# Mutating an antibody Fv against a bacterial ubiquitin-like domain-containing protein

The surface this antibody covers spans strands, loops and helical segments of its target, a bacterial ubiquitin-like domain-containing protein. It is rich in acidic side chains, with nonpolar and basic ones scattered among them.

Target sequence: MENKQDYDDEFIVNLTIDGSPYEEVEVKVTDPQKTIRDQIASIVAVFELPKLDNGGNPIQYLLGQFMDDGEDKILEFEDVDGREQALIDYNIQPGDHLHLISVPIAG

Starting Fv: VH: QVQLQESGAEVMKPGASVKISCKATGYPLRPYYIEWVKQRPGHGLEWIGEILPYDGDTYYNEKFKGKATFTADTSSNTAYMQLSSLTSEDSAVYYCARGARTPNYWGQGTTLTVSS VL: DIELTQSPATLSVTPGDSVSLSCRASQSIRRVLHWYQQKSHESPRLLIKYASESLSGIPSRFSGSGSGTDFTLSINSVETEDFGMYFCQQAYRSPLTFGGGTKLEIK

The predicted pose of the binder on its target:
Amino acid sequence: MENKQDYDDEFIVNLTIDGSPYEEVEVKVTDPQKTIRDQIASIVAVFELPKLDNGGNPIQYLLGQFMDDGEDKILEFEDVDGREQALIDYNIQPGDHLHLISVPIAG
Amino acid sequence: QVQLQESGAEVMKPGASVKISCKATGYPLRPYYIEWVKQRPGHGLEWIGEILPYDGDTYYNEKFKGKATFTADTSSNTAYMQLSSLTSEDSAVYYCARGARTPNYWGQGTTLTVSS
Amino acid sequence: DIELTQSPATLSVTPGDSVSLSCRASQSIRRVLHWYQQKSHESPRLLIKYASESLSGIPSRFSGSGSGTDFTLSINSVETEDFGMYFCQQAYRSPLTFGGGTKLEIK
């Protein structure tokens, strides 16, 4: 159980949820080592986001990071070796602006 | 138009308890943290703690553990703070605010006066 | 607890002057510092978040700078509605803490 230097285990990021009525929302990250997949599942549950589109097709949610150049960087679920990735693997910092992107999965 | 409407001013005797309400309108309370802040002249602003109404997860500033208790009722879109065992040190203006650790939308404040 | 020290305690100026308000943290809080204005008998108003991020509806004469331990709120060409109290607040570590404030008053 090693002490994490100069960093609270919990921090806030700013989240925009595409296609929702919510303004940008402050979201507490309680475990930055939790996988991207599990982080998204938590967001979907807390905000009661739809799991199916109007045609009954599953919706895939992706998490992106707003970069200084205006391009979104997708936080991939897995690295090239198939290992699950977490927010810490993308060096997500307090106050970063994240983007929840919804993509319909063709049925 | 996000708004937080707090309950009215209270005058209480020492030893009593009081419950301050914070009703949210213009947005659903459930997914947003509510911060509670105390303000007294000469003592500035003090963070009491926070609650996530979704699951009732709470965190209290150590100074207010045993003094403050947070609850929320998502069906009425209202958050609550109860202050127990009131003393004159509890006389203050109490704010609720939305914005996890970055309070941006503030209630109008509830003035609590504790006197015999 | 992270202590925030604001200086000066009172700043007397004439409308049209440009001013800087200081906030110093007892340890590094990176850029996780917010600035608030509070006028008499009003709730605090968020002016700047994360040291330098502007907010919709806040006049452009307000700007913030700094990182680590030393932070500055700048007001270019103070207007009569700007007089009041100014607080800094850190959200880097729990418990959240506020500075003691700077009173901006008419000379």

Binder residues carry the prefix VH or VL, and residues without it belong to the target. Numbering is sequential along each chain, not by an antibody scheme. All structures and outcomes come from comparing computed models, and none is measured. Each mutant is made from the baseline, the best design so far.

## VH Y to R at position 54 and VL Y to D at position 50

This pair of mutations is likely a large setback. In the baseline, VH Y54 rests against target V46 and VL Y50 against G95. The mutant cannot be placed reliably on the target, so its contacts are unknown. Charged groups are costly to bury against uncharged surface, a plausible cause, but neither mutation can be blamed alone. Both are discarded.

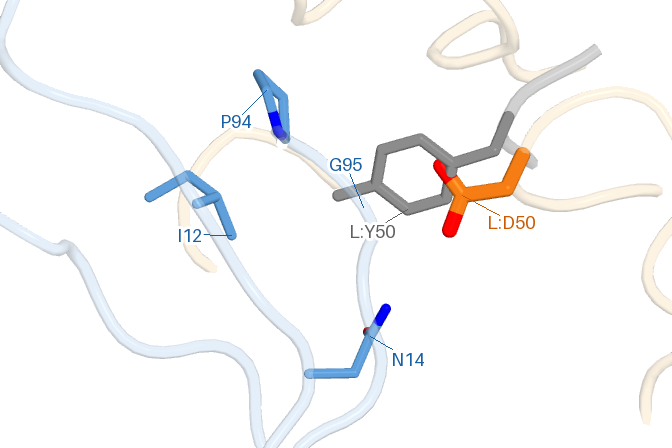
VL Y to D at position 50, with the old side chain in gray, the new one in orange, and target I12, N14, P94 and G95 in blue. In every panel, a dashed line is a polar contact in that particular model; the description keeps to bonds found in a majority of the models.

## VL Y to F at position 50

Computed against the baseline, this mutation is positive for binding. The ring keeps its contact with target G95 and now also meets I12, while VH A100 gains contact with V27. Phenylalanine is tyrosine without the hydroxyl, and a wholly nonpolar ring probably suits the neighboring isoleucine better. This mutant becomes the baseline.

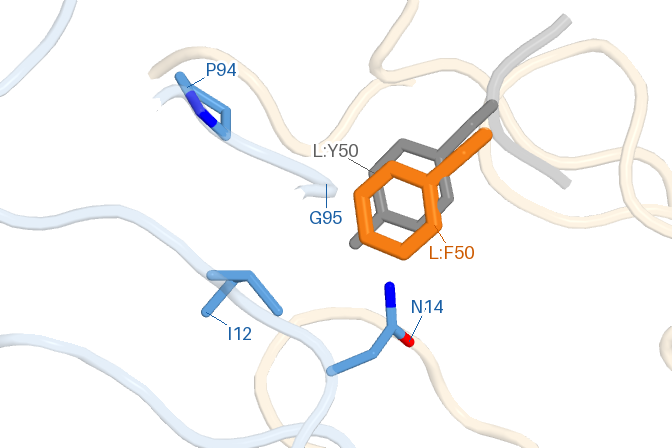
VL Y to F at position 50, with target I12, N14, P94 and G95.

## VL Y to F at position 92

This mutation likely leaves complex formation unaffected. VL Y92 hydrogen-bonds to the backbone of target D6 and leans on Y7. Phenylalanine gives up that bond and lies against D6, Y7 and P94, so added packing may offset the polar loss. The tyrosine stays.

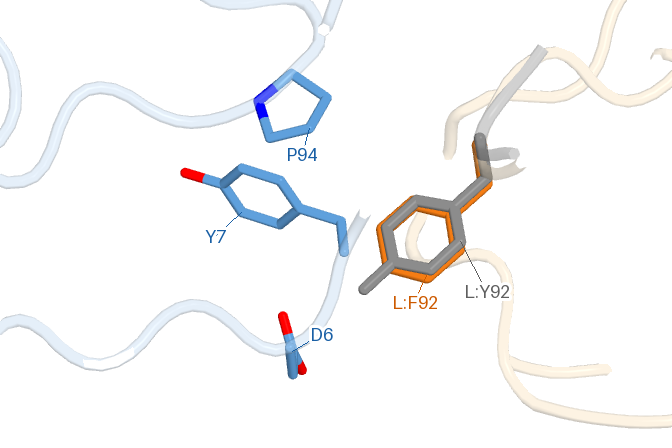
VL Y to F at position 92, with target D6, Y7 and P94.

## VH Y to F at position 32

Compared with the baseline, this mutation produces tighter predicted binding. VH Y32, in CDR-H1, touches target V25 and F47; phenylalanine keeps these and adds Y22. Those side chains form a largely hydrophobic patch, where a ring may settle more easily with no hydroxyl to accommodate. The mutation is carried forward.

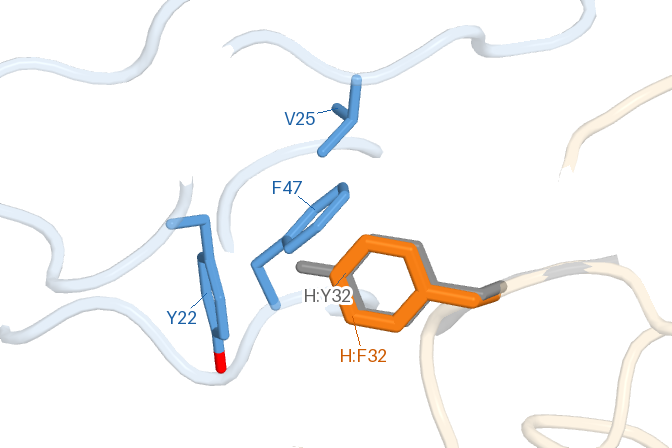
VH Y to F at position 32, with target Y22, V25 and F47.

## VL R to Y at position 30

When this mutation enters the baseline, predicted binding holds steady. VL R30 hydrogen-bonds to target Q93, whereas tyrosine finds no lasting partner. VL R31 also loses its bond to the P94 backbone, while VH R30 gains one to the A45 backbone, perhaps compensating in part. The arginine is retained.

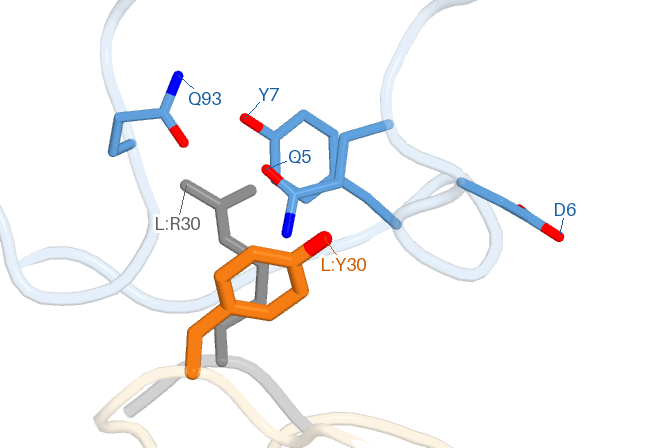
VL R to Y at position 30, with target Q5, D6, Y7 and Q93.

## VH R to L at position 98 and VL S to N at position 94

Together these mutations are likely a wash. VH R98 only grazes target V25, as VL S94 does D8, and neither replacement makes a persistent contact. Elsewhere, VH Y27 meets Y22 and VH R30 bonds to the A45 backbone, while VL R31 releases the P94 backbone. The old side chains apparently contribute little, and neither mutation is kept.

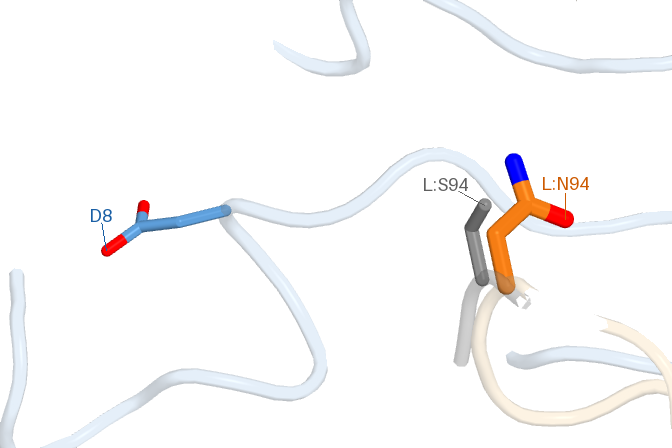
VL S to N at position 94, with target D8.

## VL E to L at position 53

The computed effect of this mutation is negative for binding. VL E53, in CDR-L2, hydrogen-bonds to target H97. Leucine's side chain cannot do so and merely brushes N14 and G95, which suggests a useful polar contact lost for little packing in return. The glutamate stays.

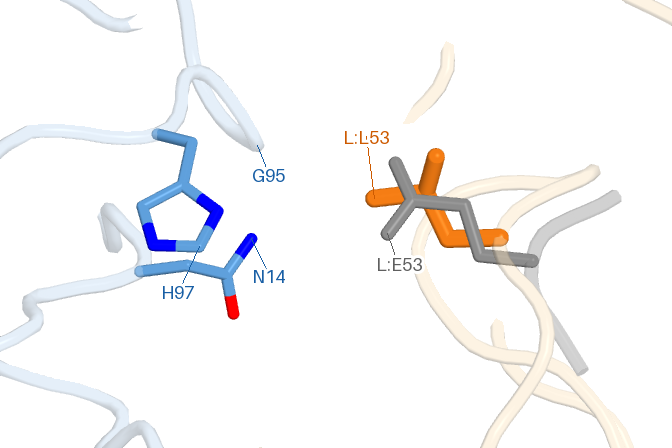
VL E to L at position 53, with target N14, G95 and H97.

## VH L to F at position 52 and VL S to G at position 94

This pair likely favors complex formation. VH L52 has no consistent partner, but the larger phenylalanine reaches target V46. Where VL S94 only skims D8, glycine hydrogen-bonds through its backbone to K4 and D8, possibly because it frees CDR-L3 to approach more closely.

Target Y7 also gains packing from VH W47 and VH E50, plus a hydrogen bond from the latter, while VH A100 loses V27. Neither mutation is tested alone, so the credit belongs to the pair, and both join the baseline.

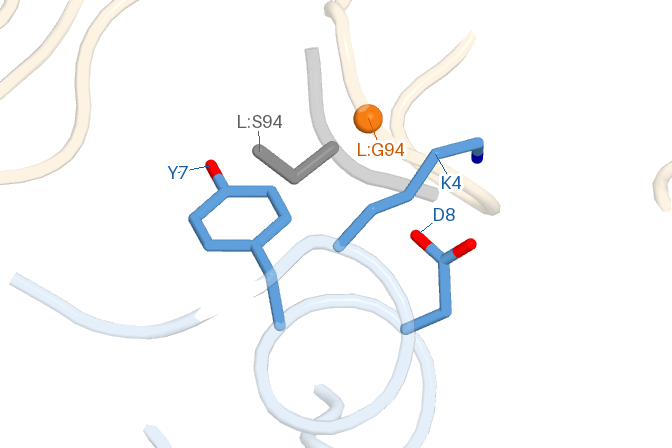
VL S to G at position 94, with target K4, Y7 and D8.

## VH T to F at position 58

Relative to the new baseline, this mutation gives equivalent modelled binding. VH T58 shares a backbone-to-backbone hydrogen bond with target M1, which phenylalanine exchanges for packing against M1 and E2. VH D57 trades its own bond to M1 for salt bridges with K4 and K28, but nears the like-charged E10, and VL G94 loses its bond to K4. Gains and losses seem to cancel, and the baseline stands.

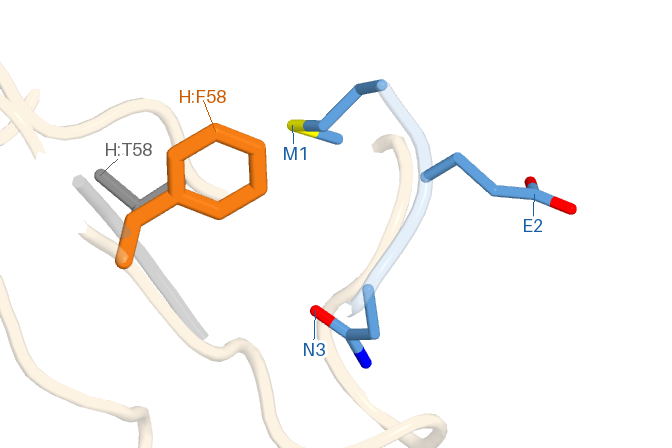
VH T to F at position 58, with target M1, E2 and N3.

## VL R to N at position 31

With this mutation introduced, binding is expected to hold steady. VL R31 lies along target G95 and hydrogen-bonds to the backbone of P94 and G95, while the shorter asparagine hardly reaches P94. The contacts do not explain why that loss is tolerated. The mutation is not kept.

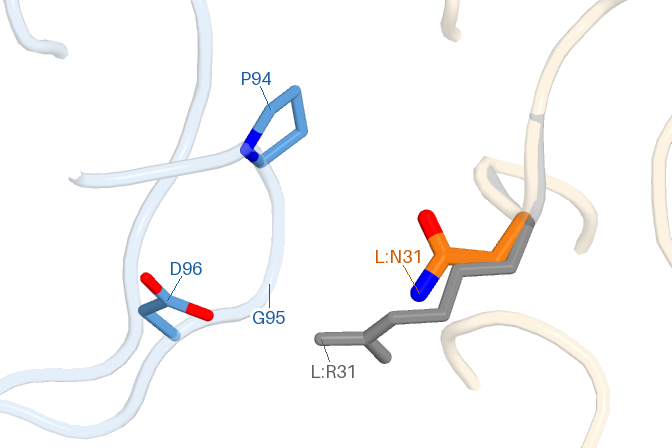
VL R to N at position 31, with target P94, G95 and D96.

## VH A to L at position 100

This mutation is likely a setback. VH A100, in CDR-H3, lightly touches target I12 and E26, and leucine presses against I12, E26, V27 and K28. However, K28 loses its packing with VH Y33 and its salt bridge with VH E50, pairing with VH D57 instead, and VH R30 no longer rests against E48. Like charges also draw together, VH E50 near E10 and VL E53 near E24.

The added bulk appears to disturb the surrounding charge network at a cost greater than the local gain. The alanine stays.

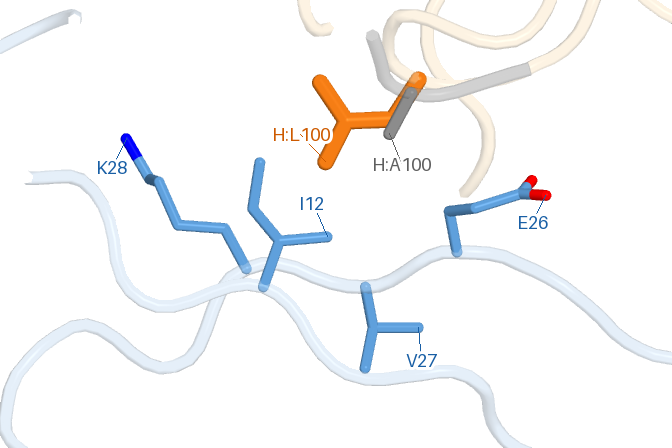
VH A to L at position 100, with target I12, E26, V27 and K28.

## VL V to I at position 32

Computed against the baseline, this mutation is flat for binding. Valine and isoleucine both sit against target P94, and the extra carbon finds no new partner. The valine is retained.

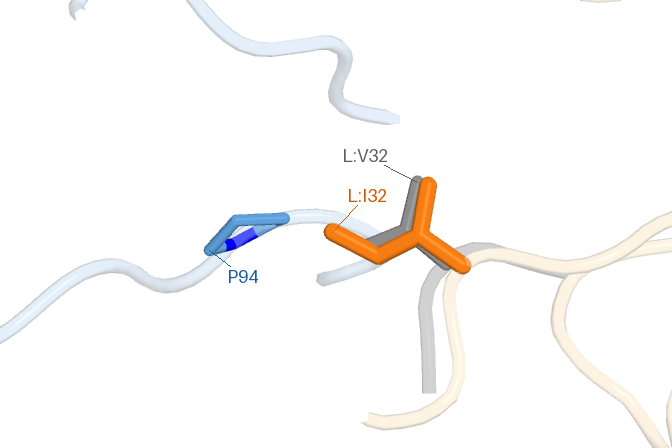
VL V to I at position 32, with target P94.

## VH P to W at position 31

This mutation likely disfavors complex formation, and strongly. VH P31 fits against target V46 and F47. Tryptophan touches these and Y22 too, but VH F32 loses Y22, while VH Y59 picks up N3. These contacts hardly explain so large a drop; proline's compact, rigid ring may hold CDR-H1 in a shape that tryptophan cannot. The proline stays.

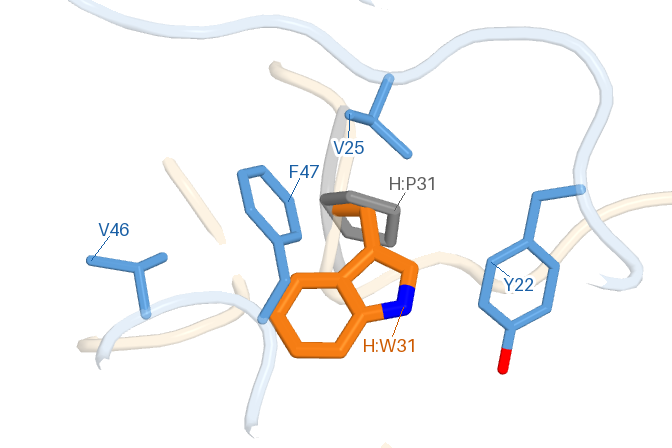
VH P to W at position 31, with the old binder laid onto the new pose beside target Y22, V25, V46 and F47.

## VH T to I at position 58

This mutation produces predicted binding equivalent to the baseline's. The backbone hydrogen bond to target M1 gives way to a glancing contact with E2. VH Y59 gains N3, and VH R30 loses its packing against E48. As with phenylalanine here, the bond to M1 seems dispensable. The baseline is unchanged.

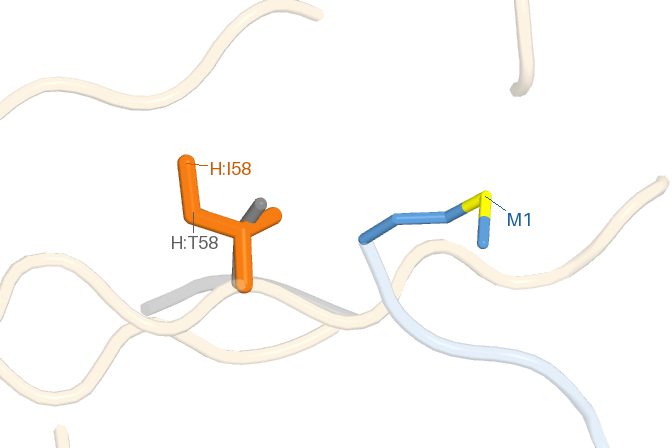
VH T to I at position 58, with target M1.

## VH Y to V at position 54 and VL L to F at position 96

When these mutations enter the baseline, predicted binding declines. VH V54 still contacts target V46, as the tyrosine does, but VL F96 lacks leucine's faint contact with Y7. Target Y7 also loses its packing with VH W47 and VH E50 and its hydrogen bond to the latter. That disruption may explain the decline, though it cannot be assigned to either mutation. Both are dropped.

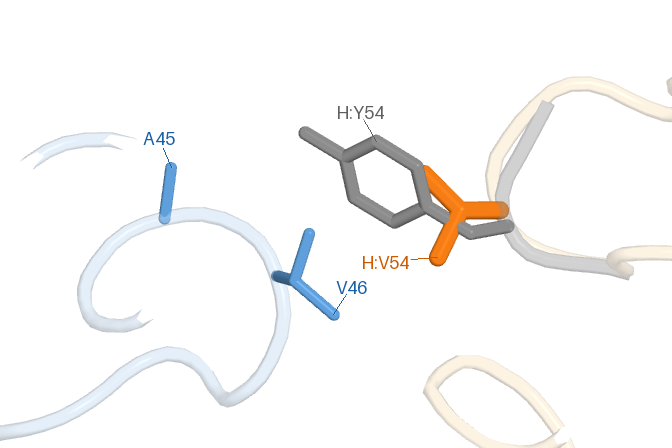
VH Y to V at position 54, with target A45 and V46.

## VH R to F at position 101

This mutation is likely a step backward. VH R101 forms a salt bridge with target E10, hydrogen-bonds to Y7 and to the backbone of Y7 and E10, and lies against Y7, E10 and I12. Phenylalanine touches only I12 and K28. VH A100 regains V27, but VH W47 and VH E50 again lose Y7. Arginine's polar network evidently outweighs any penalty from the like-charged K28 nearby, and it stays.

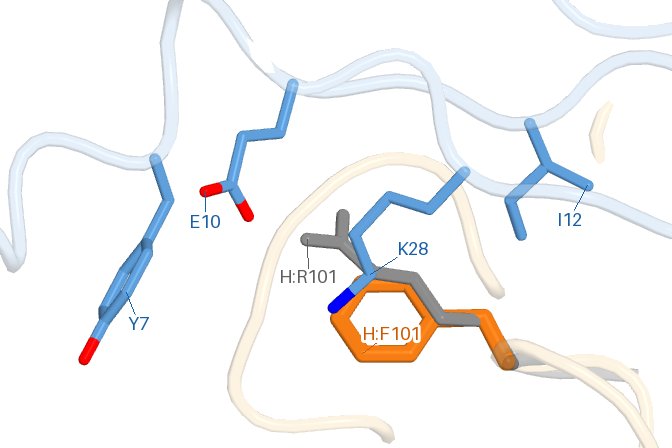
VH R to F at position 101, with target Y7, E10, I12 and K28.

## The final design

The best design carries VH Y to F at position 32, VH L to F at position 52, VL Y to F at position 50 and VL S to G at position 94. Its predicted binding is far better than that of the starting Fv, and its interface is modelled with confidence.

Final Fv: VH: QVQLQESGAEVMKPGASVKISCKATGYPLRPFYIEWVKQRPGHGLEWIGEIFPYDGDTYYNEKFKGKATFTADTSSNTAYMQLSSLTSEDSAVYYCARGARTPNYWGQGTTLTVSS VL: DIELTQSPATLSVTPGDSVSLSCRASQSIRRVLHWYQQKSHESPRLLIKFASESLSGIPSRFSGSGSGTDFTLSINSVETEDFGMYFCQQAYRGPLTFGGGTKLEIK

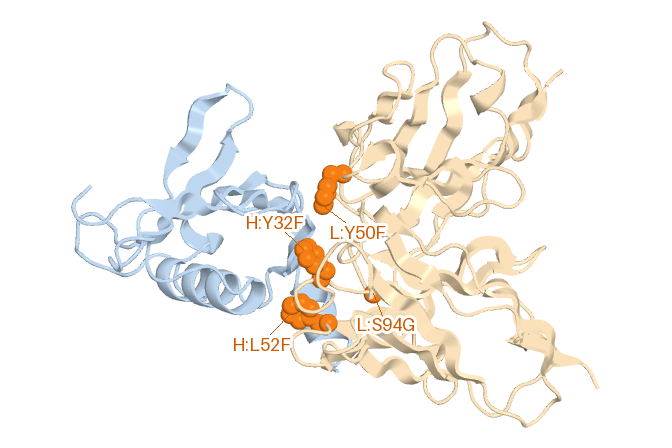
The final complex, with the target in pale blue, the binder in pale orange and side chains that differ from the start as orange spheres.

## What this target wants from a binder

The predictions favor nonpolar rings on the target's hydrophobic patches: VH F32 against Y22, V25 and F47, and VL F50 against I12, P94 and G95. They also favor the combination of VH F52 on V46 with a flexible VL G94 beside K4 and D8. Polar sites call for matching partners, chiefly VH R101 at Y7 and E10 and VL E53 at H97, with VH W47 and VH E50 probably helping to hold Y7.

The models argue against bulky replacements for VH P31 and VH A100, even when these touch more of the target. They also disfavor charging VH position 54 and VL position 50 together, and pairing VH V54 with VL F96. The mutations tried at VH position 58 and VL positions 30, 31, 32 and 92 matter little. Overall, the predictions favor added nonpolar contact that leaves the polar network around target Y7, E10 and K28 intact.